# Mutating a nanobody against a RelE/ParE family toxin

The target is a type II toxin-antitoxin system RelE/ParE family toxin from Zymomonas mobilis.

Target sequence: MILEGIDYPKGYEKRIKKELSELPKKIMEDAVIDFKRIKRGKDPYDFKPMSIIGTGVKEIRLKEKSGAYRIIYTANFADKIYILHSFQKKTEQTDKRNIDLARKRFKAISA

Starting nanobody, numbered sequentially rather than by an antibody scheme: QVQLQESGGGLVQPGGSLRLSCAASGTILRNRSLGWYRQAPGKERELVASISRRDDTDYAESVEGRFTISRDNVKNTLYLQMNSLKPEDTAMYYCRDFNSGSWGQGTQVTVSS

Predicted complex (target, then binder):
């Protein structure tokens, strides 16, 4: 796993790791850079707060030639960083399913 | 459309200095996260310096203390001041806008006696 020091909501580790494995290499390289900053208590270079999913949840925004990608995470749990979901953003598709999935996984952190 | 153009590369002796520039058009660099990468022959491209939209900076361990990233919002230009250059700093240097994902075309830095 290229992303070290990441936790996953209970029951979702395998699924989220599969989502991350589908990210293009260049997107994963950018994600590694952002998570190094997050481990030091800093923000990703380009992100959006996602309070509709949960307190302290943020969406990392990553772009390269093949498209736009998102990683939803939170660092609002002690000294742990949780990845909730990653996906490619499509201009013609609604994000409702992605928000609902991330919210479900967020709830699994505190369950 | 964001366009980035690097300049300031060249041949320099070990211990020397260079200042790289990255001029931007199609965007304003104010409040953007920006970085300098380098790629030596046969190696992966690596991030050597970055500046966040809040002006906090990060450096690769190999260049910390020798390189300084900065931006000039009046000239809409990103800079990399490179001091105490070593042969291992030889590479093609690229600027990048993290917010758009755009890359410059690169400028060559060669450190050799």
């Amino acid at each position: 796993m290229i992303l070290e020091g990441i936790d996953y909501p209970k029951g979702y580790e395998k699924r989220i790791k599969k989502e991350l494995s589908e990210l293009p290499k260049k997107i994963m390289e950018d994600a590694v850079i952002d998570f190094k900053r997050i481990k030091r208590g800093k923000d990703p270079y380009d992100f959006k707060p996602m309070s509709i999913i949960g307190t302290g949840v943020k969406e990392i925004r990553l772009k390269e030639k093949s498209g736009a990608y998102r990683i939803i995470y939170t660092a609002n749990f002690a000294d742990k960083i949780y990845i909730l979901h990653s996906f490619q953003k499509k201009t013609e598709q609604t994000d409702k399913r992605n928000i609902d999935l991330a919210r479900k996984r967020f709830k699994a952190i505190s369950a | 459309q964001v366009q980035l153009q690097e300049s300031g590369g060249g041949l320099v002796q070990p211990g020397g200095s260079l200042r790289l520039s990255c001029a931007a058009s199609g965007t304003i660099l104010r409040n953007r996260s920006l970085g300098w990468y380098r790629q030596a022959p046969g190696k992966e491209r690596e991030l050597v310096a970055s500046i966040s939209r809040r002006d906090d900076t990060d450096y690769a361990e190999s260049v910390e203390g020798r390189f300084t990233i900065s931006r000039d919002n009046v000239k809409n230009t990103l800079y990399l001041q490179m001091n105490s250059l070593k042969p291992e700093d030889t590479a093609m240097y690229y600027c990048r806008d993290f917010n758009s994902g755009s890359w410059g075309q690169g400028t060559q830095v060669t450190v050799s006696s």

Every structure and every effect on binding described here comes from computation, not from experiment.

## Mutant 1

What happens when the binder changes D to W at position 58 and N to H at position 99?

Prediction: The predicted effect is strongly negative. In CDR2, D58 forms salt bridges with target R37, R40 and K42, while N99 in CDR3 rests against target D46. The mutant cannot be placed reliably, plausibly because tryptophan offers that basic patch no charge.

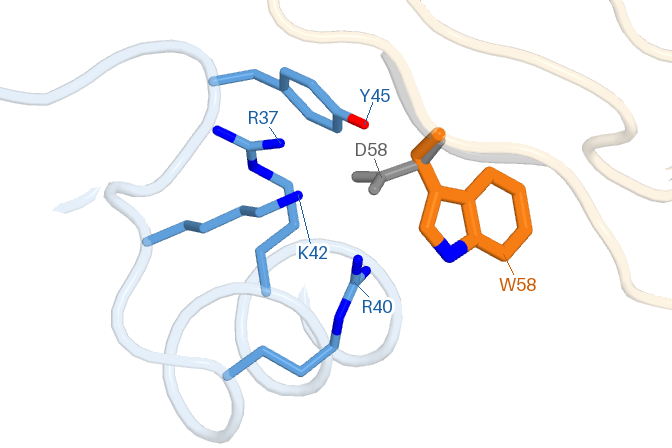
D to W at position 58, overlaid on the earlier pose near target R37, R40 and K42, with the old side chain gray, the new one orange and target residues blue. Throughout, dashed lines are the polar contacts of just the one model drawn; a bond that most other predictions lack is treated as absent in the text.

## Mutant 2

How do S to V at position 50 and S to G at position 100 affect the starting design?

Prediction: They are predicted to weaken binding greatly. Binder S50 hydrogen-bonds to and lies against target Y45, while S100 only grazes target K63. No dependable pose emerges. Valine's lack of a hydroxyl may be responsible, though glycine could also loosen CDR3.

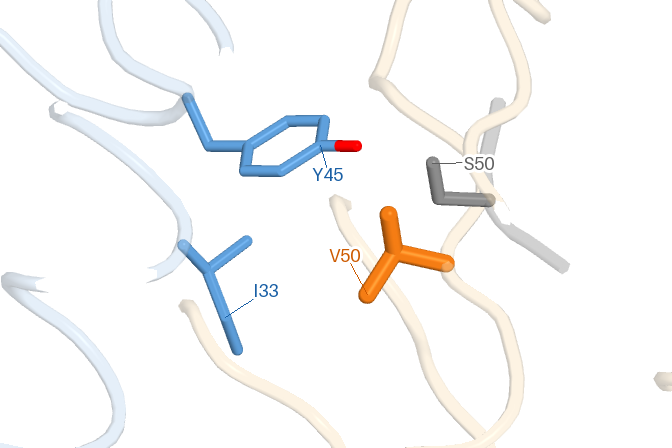
S to V at position 50, with target I33 and Y45.

## Mutant 3

What if S to V at position 50 comes with R to T at 96, F to I at 98 and S to A at 100?

Prediction: This mutant underperforms the starting design in silico. It sits differently: binder positions 50 and 98 leave target Y45 for I33, with I98 also reaching target K36. Binder R96's salt bridge to target D30 disappears, and the new packing apparently does not repay these losses.

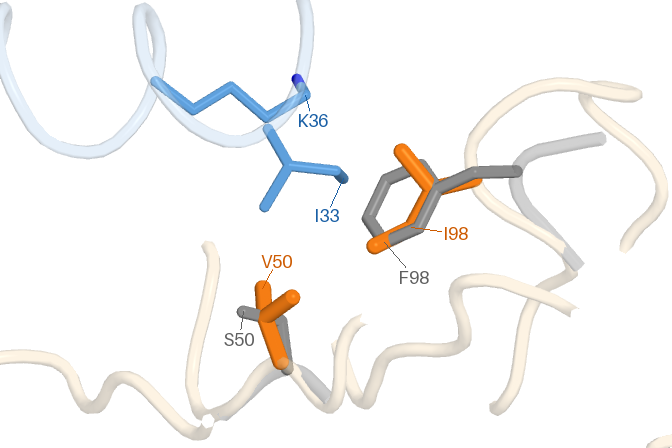
F to I at position 98 and S to V at 50, near target I33 and K36, with the old binder overlaid on the new pose.

## Mutant 4

What follows from F to W at position 98 and N to S at position 99?

Prediction: Predicted binding is improved, and both mutations enter the running best. Binder W98 lies against target Y45 as phenylalanine did, while the smaller S99 only brushes target D46 and K63. A broader ring may suit the tyrosine, but the contacts do not clearly explain the gain.

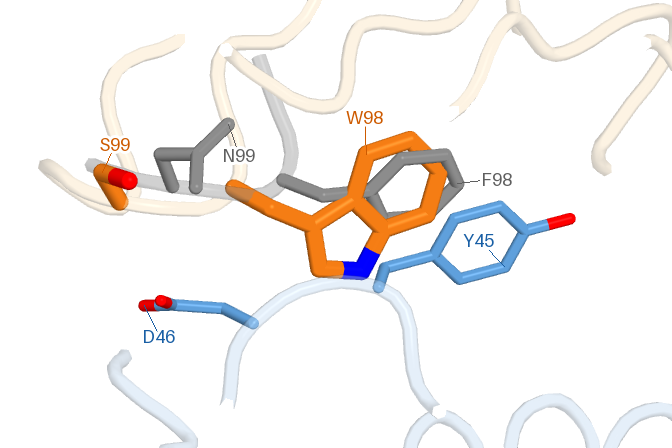
F to W at position 98 and N to S at 99, with target Y45 and D46.

## Mutant 5

How does the running best respond to D to S at both positions 56 and 58?

Prediction: The mutant is expected to be a much weaker binder. Both aspartates pair with target R37 and K42, and D58 also with R40. Neutral serines cannot form these salt bridges, which probably explains why no reliable pose is found.

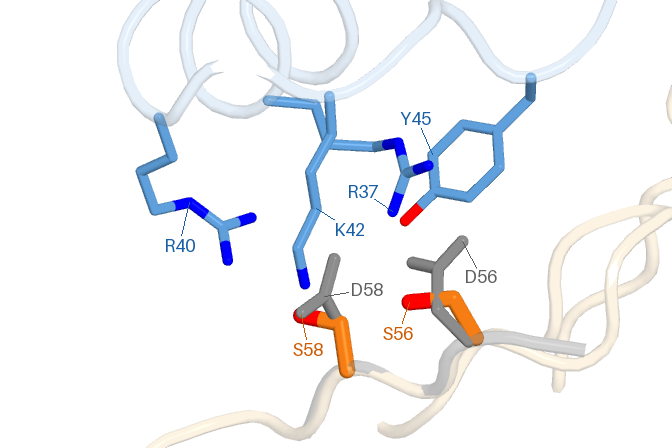
D to S at positions 56 and 58, overlaid on the earlier pose near target R37, R40 and K42.

## Mutant 6

What do S to N at position 50 and S to R at position 52 do?

Prediction: Predicted binding is sharply reduced, and the pose is uncertain. Asparagine may not reproduce binder S50's hydrogen bond to target Y45. Binder S52 skims target R37, so an arginine there could bring both crowding and charge repulsion.

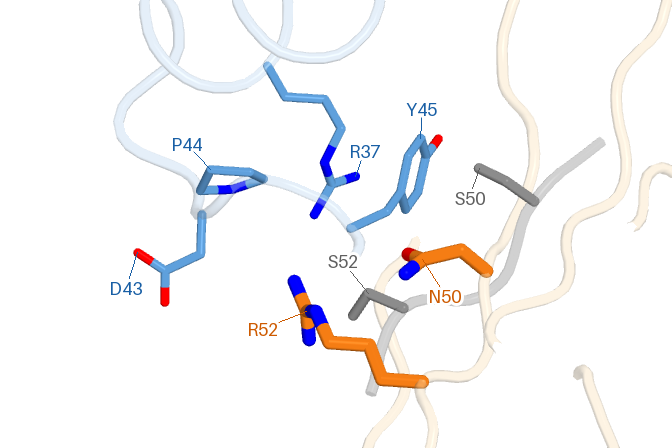
S to N at position 50 and S to R at 52, with target R37, D43, P44 and Y45.

## Mutant 7

What results from I to T at position 28, S to N at 33, R to Y at 54 and W to F at 98?

Prediction: The set is predicted to weaken binding severely, leaving no trustworthy pose. Binder I28 has no stable contact, but S33 in CDR1 hydrogen-bonds to target Y45's backbone, W98 leans on that tyrosine, and R54 pairs with target D43. Disturbing the fit around Y45 is one possible cause.

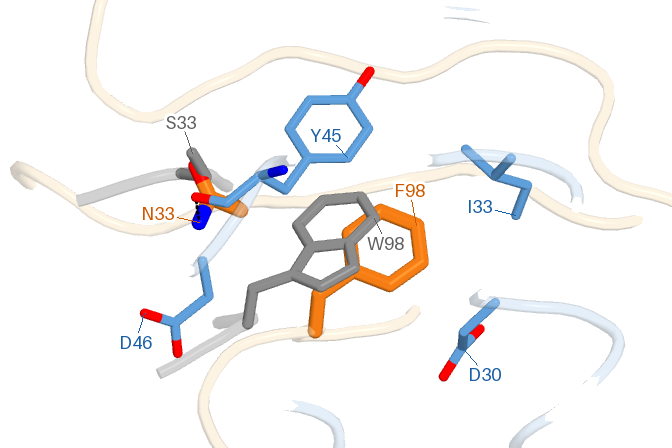
S to N at position 33 and W to F at 98, with target D30, I33, Y45 and D46.

## Mutant 8

How do S to T at position 33 and S to L at position 99 fare?

Prediction: The mutant underperforms by a wide margin in silico. Binder T33 still touches target Y45 but loses the backbone hydrogen bond, and L99 stays as peripheral as serine. New packing appears, of binder S52 against target Y45 and binder W98 against target D30 and I33. The hydrogen bond may matter more than these additions, though leucine's effect is not separated.

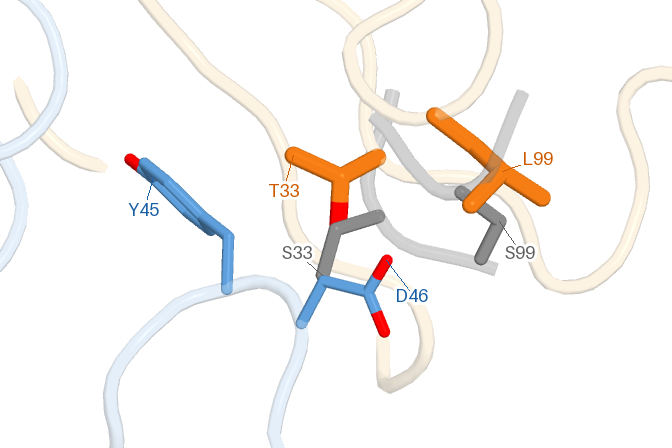
S to T at position 33 and S to L at 99, with target Y45 and D46.

## Mutant 9

What is the effect of W to F at position 98 and G to R at position 101?

Prediction: The predicted effect is positive, making this the running best. Binder F98 stays against target Y45. Where glycine hardly reached target K63, R101 forms salt bridges with target D30 and D34, hydrogen-bonds to the backbone of R61 and lies along L62 and K63. A long, positive side chain seems well suited to these helix aspartates, although it is not tested alone.

Elsewhere, binder Y37 gains contact with target I33. Binder R54 loses its salt bridge to target D43, and binder R96 its hydrogen bond to target K63's backbone.

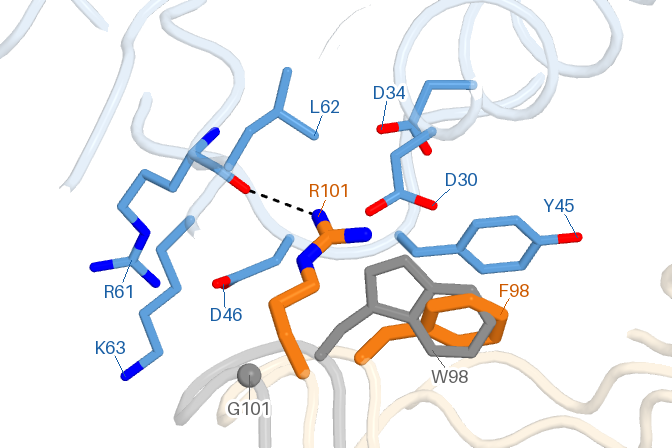
G to R at position 101 and W to F at 98, with target D30, D34, Y45 and R61 to K63.

## Mutant 10

What about R to K at position 30, S to T at 52, F to Y at 98 and R to N at 101?

Prediction: Predicted binding is essentially unchanged, so the running best stays. Binder position 30 still has no stable contact, while T52 and Y98 both meet target Y45. Binder N101 gives up the salt bridges but lies against target K63 and hydrogen-bonds to its backbone; binder Y37 leaves target I33. The new contacts may offset the lost ones.

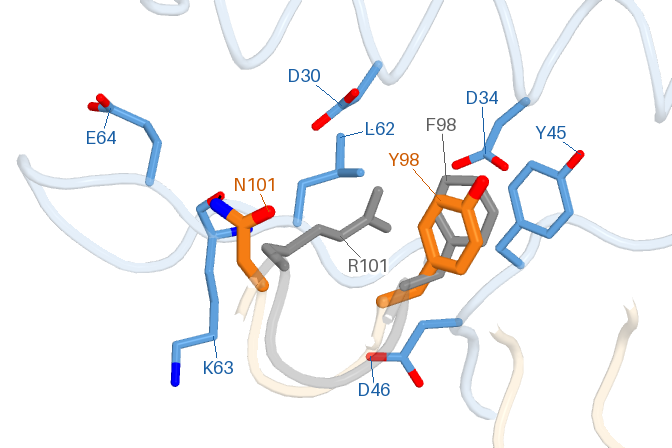
R to N at position 101 and F to Y at 98, with target D30, D34, Y45 and K63.

## Mutant 11

How does the binder take R to K at position 53 and R to T at position 101?

Prediction: It is expected to be a weaker binder. Binder R53 sat near the like-charged target R61, whereas K53 lightly touches target Y45 and F47. Binder T101 contacts target K63 and E64, and binder Y37 again leaves target I33. Threonine makes neither arginine's salt bridges nor asparagine's backbone hydrogen bond, which may explain the decline.

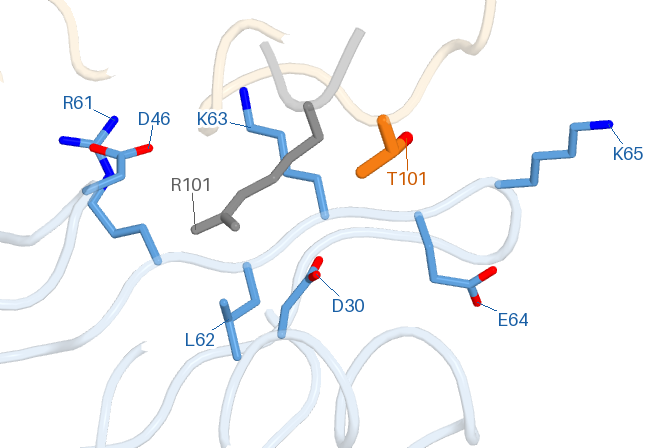
R to T at position 101, with target D30, K63 and E64.

## Mutant 12

What comes of S to I at position 33, S to N at 50, D to N at 56 and R to N at 101?

Prediction: The predicted effect is negative and large, with no credible pose. The mutations remove both binder hydroxyls that bond to target Y45, the charge facing target R37 and K42, and the charge facing target D30 and D34. Since N101 is tolerated in mutant 10, the other three are likelier causes.

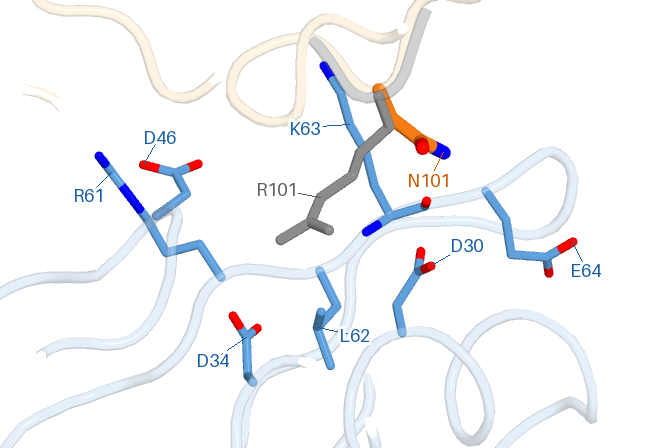
R to N at position 101, overlaid on the earlier pose near target D30, D34 and R61 to K63.

## Mutant 13

What happens with R to G at position 54, D to G at 55, S to H at 99 and S to T at 100?

Prediction: This mutant outperforms the running best in silico and replaces it. Binder H99 lies against target D46 and hydrogen-bonds to it, where serine made only glancing contact. Positions 54 and 55 have no stable contact before or after, and T100 grazes target K63 as serine did. Histidine's longer reach is the most visible explanation, but the mutations are not tested separately.

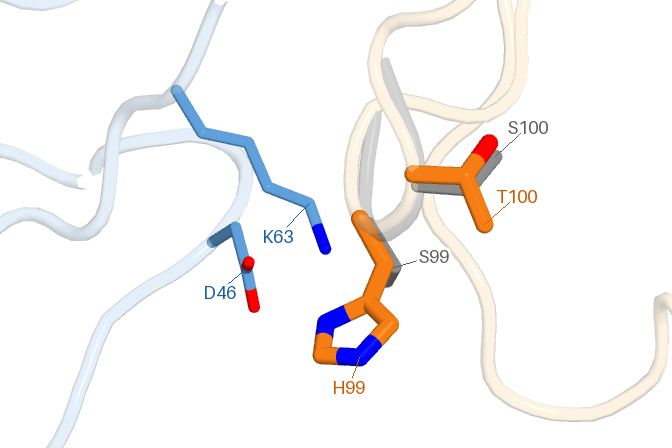
S to H at position 99 and S to T at 100, with target D46 and K63.

## Mutant 14

Where do S to N at position 33 and D to Y at position 58 lead?

Prediction: Predicted binding is greatly reduced, and the binder's placement is unresolved. Tyrosine cannot replace D58's salt bridges to target R37, R40 and K42, and asparagine may fit poorly where S33 meets target Y45's backbone.

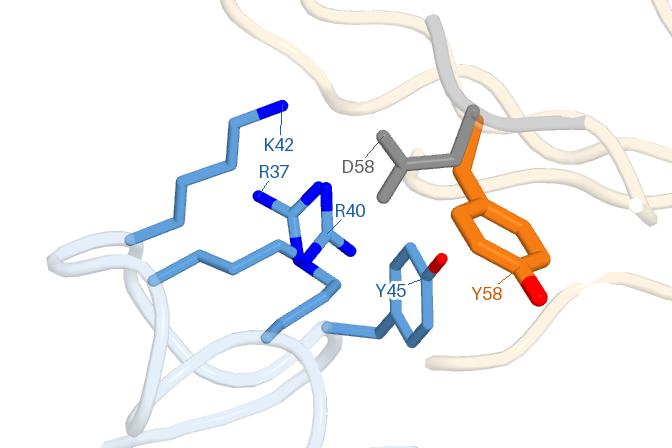
D to Y at position 58, overlaid on the earlier pose near target R37, R40 and K42.

## Mutant 15

How do D to F at position 56 and D to E at position 58 compare with the running best?

Prediction: They are predicted to weaken binding substantially, and no convincing pose emerges. Phenylalanine removes the charge paired with target R37 and K42. Glutamate keeps a charge for those residues and R40, but either it cannot compensate or its extra length is itself a problem.

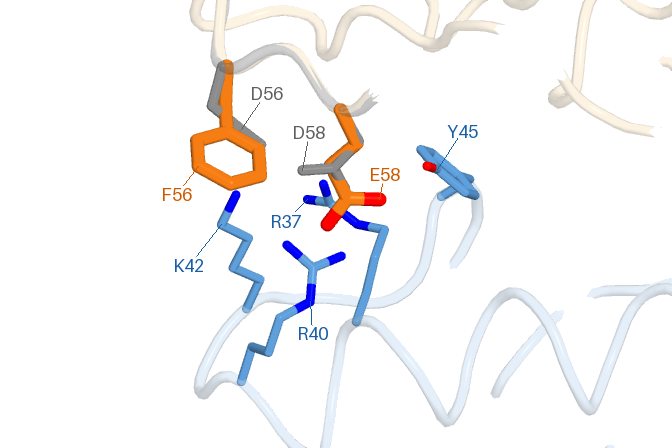
D to F at position 56 and D to E at 58, overlaid on the earlier pose near target R37, R40 and K42.

## Mutant 16

What do F to E at position 98 and H to Y at position 99 bring?

Prediction: The mutant is expected to be a far weaker binder, with no reliable pose. Glutamate removes the ring against target Y45 and may repel nearby D46, while tyrosine may not preserve binder H99's hydrogen bond to that aspartate.

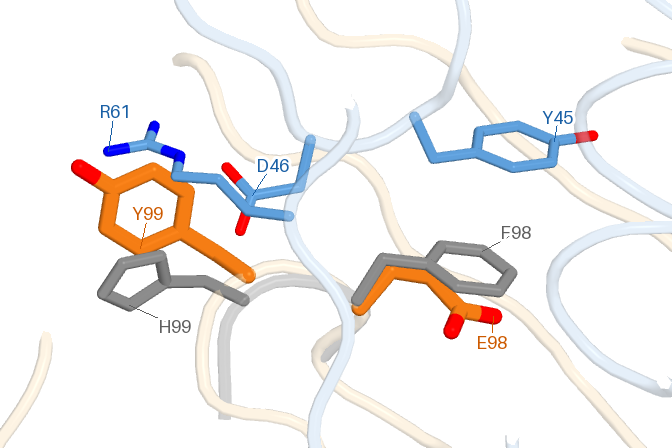
F to E at position 98 and H to Y at 99, with target Y45, D46 and R61.

## What this target wants from a binder

The overall best is mutant 13: QVQLQESGGGLVQPGGSLRLSCAASGTILRNRSLGWYRQAPGKERELVASISRGGDTDYAESVEGRFTISRDNVKNTLYLQMNSLKPEDTAMYYCRDFHTRSWGQGTQVTVSS

It is expected to be a much stronger binder than the starting design, and its interface is modelled with confidence. It carries R to G at position 54, D to G at 55, N to H at 99, S to T at 100 and G to R at 101.

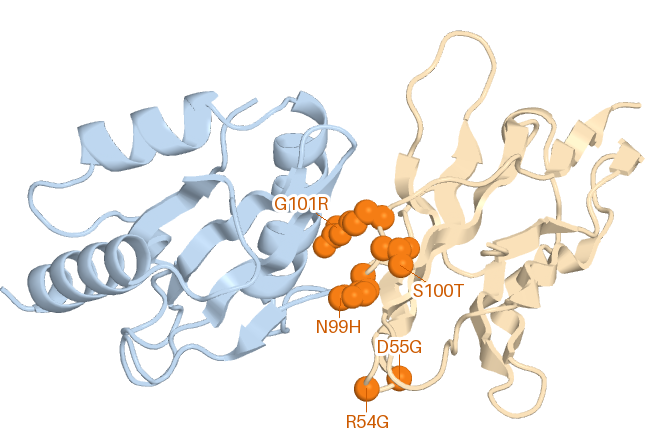
The final complex, with the target pale blue, the binder pale orange and side chains that differ from the start as orange spheres.

The predictions favor aspartates at binder positions 56 and 58, facing target R37, R40 and K42. Around target Y45, they favor small hydrogen-bonding serines at 33 and 50 and an aromatic ring at 98. Histidine at 99 suits target D46, and arginines at 96 and 101 complement target D30, the latter also reaching D34. Asparagine at 101, bonding to the target backbone, appears workable too. In the framework, binder Y37 and L47 cover target I33, and binder E44 pairs with target K25, though none of these positions is varied.

The predictions disfavor neutralizing the aspartate pair, enlarging either serine, or replacing the ring at 98 with an aliphatic or acidic side chain. Because every mutant combines mutations, each of these preferences remains an inference.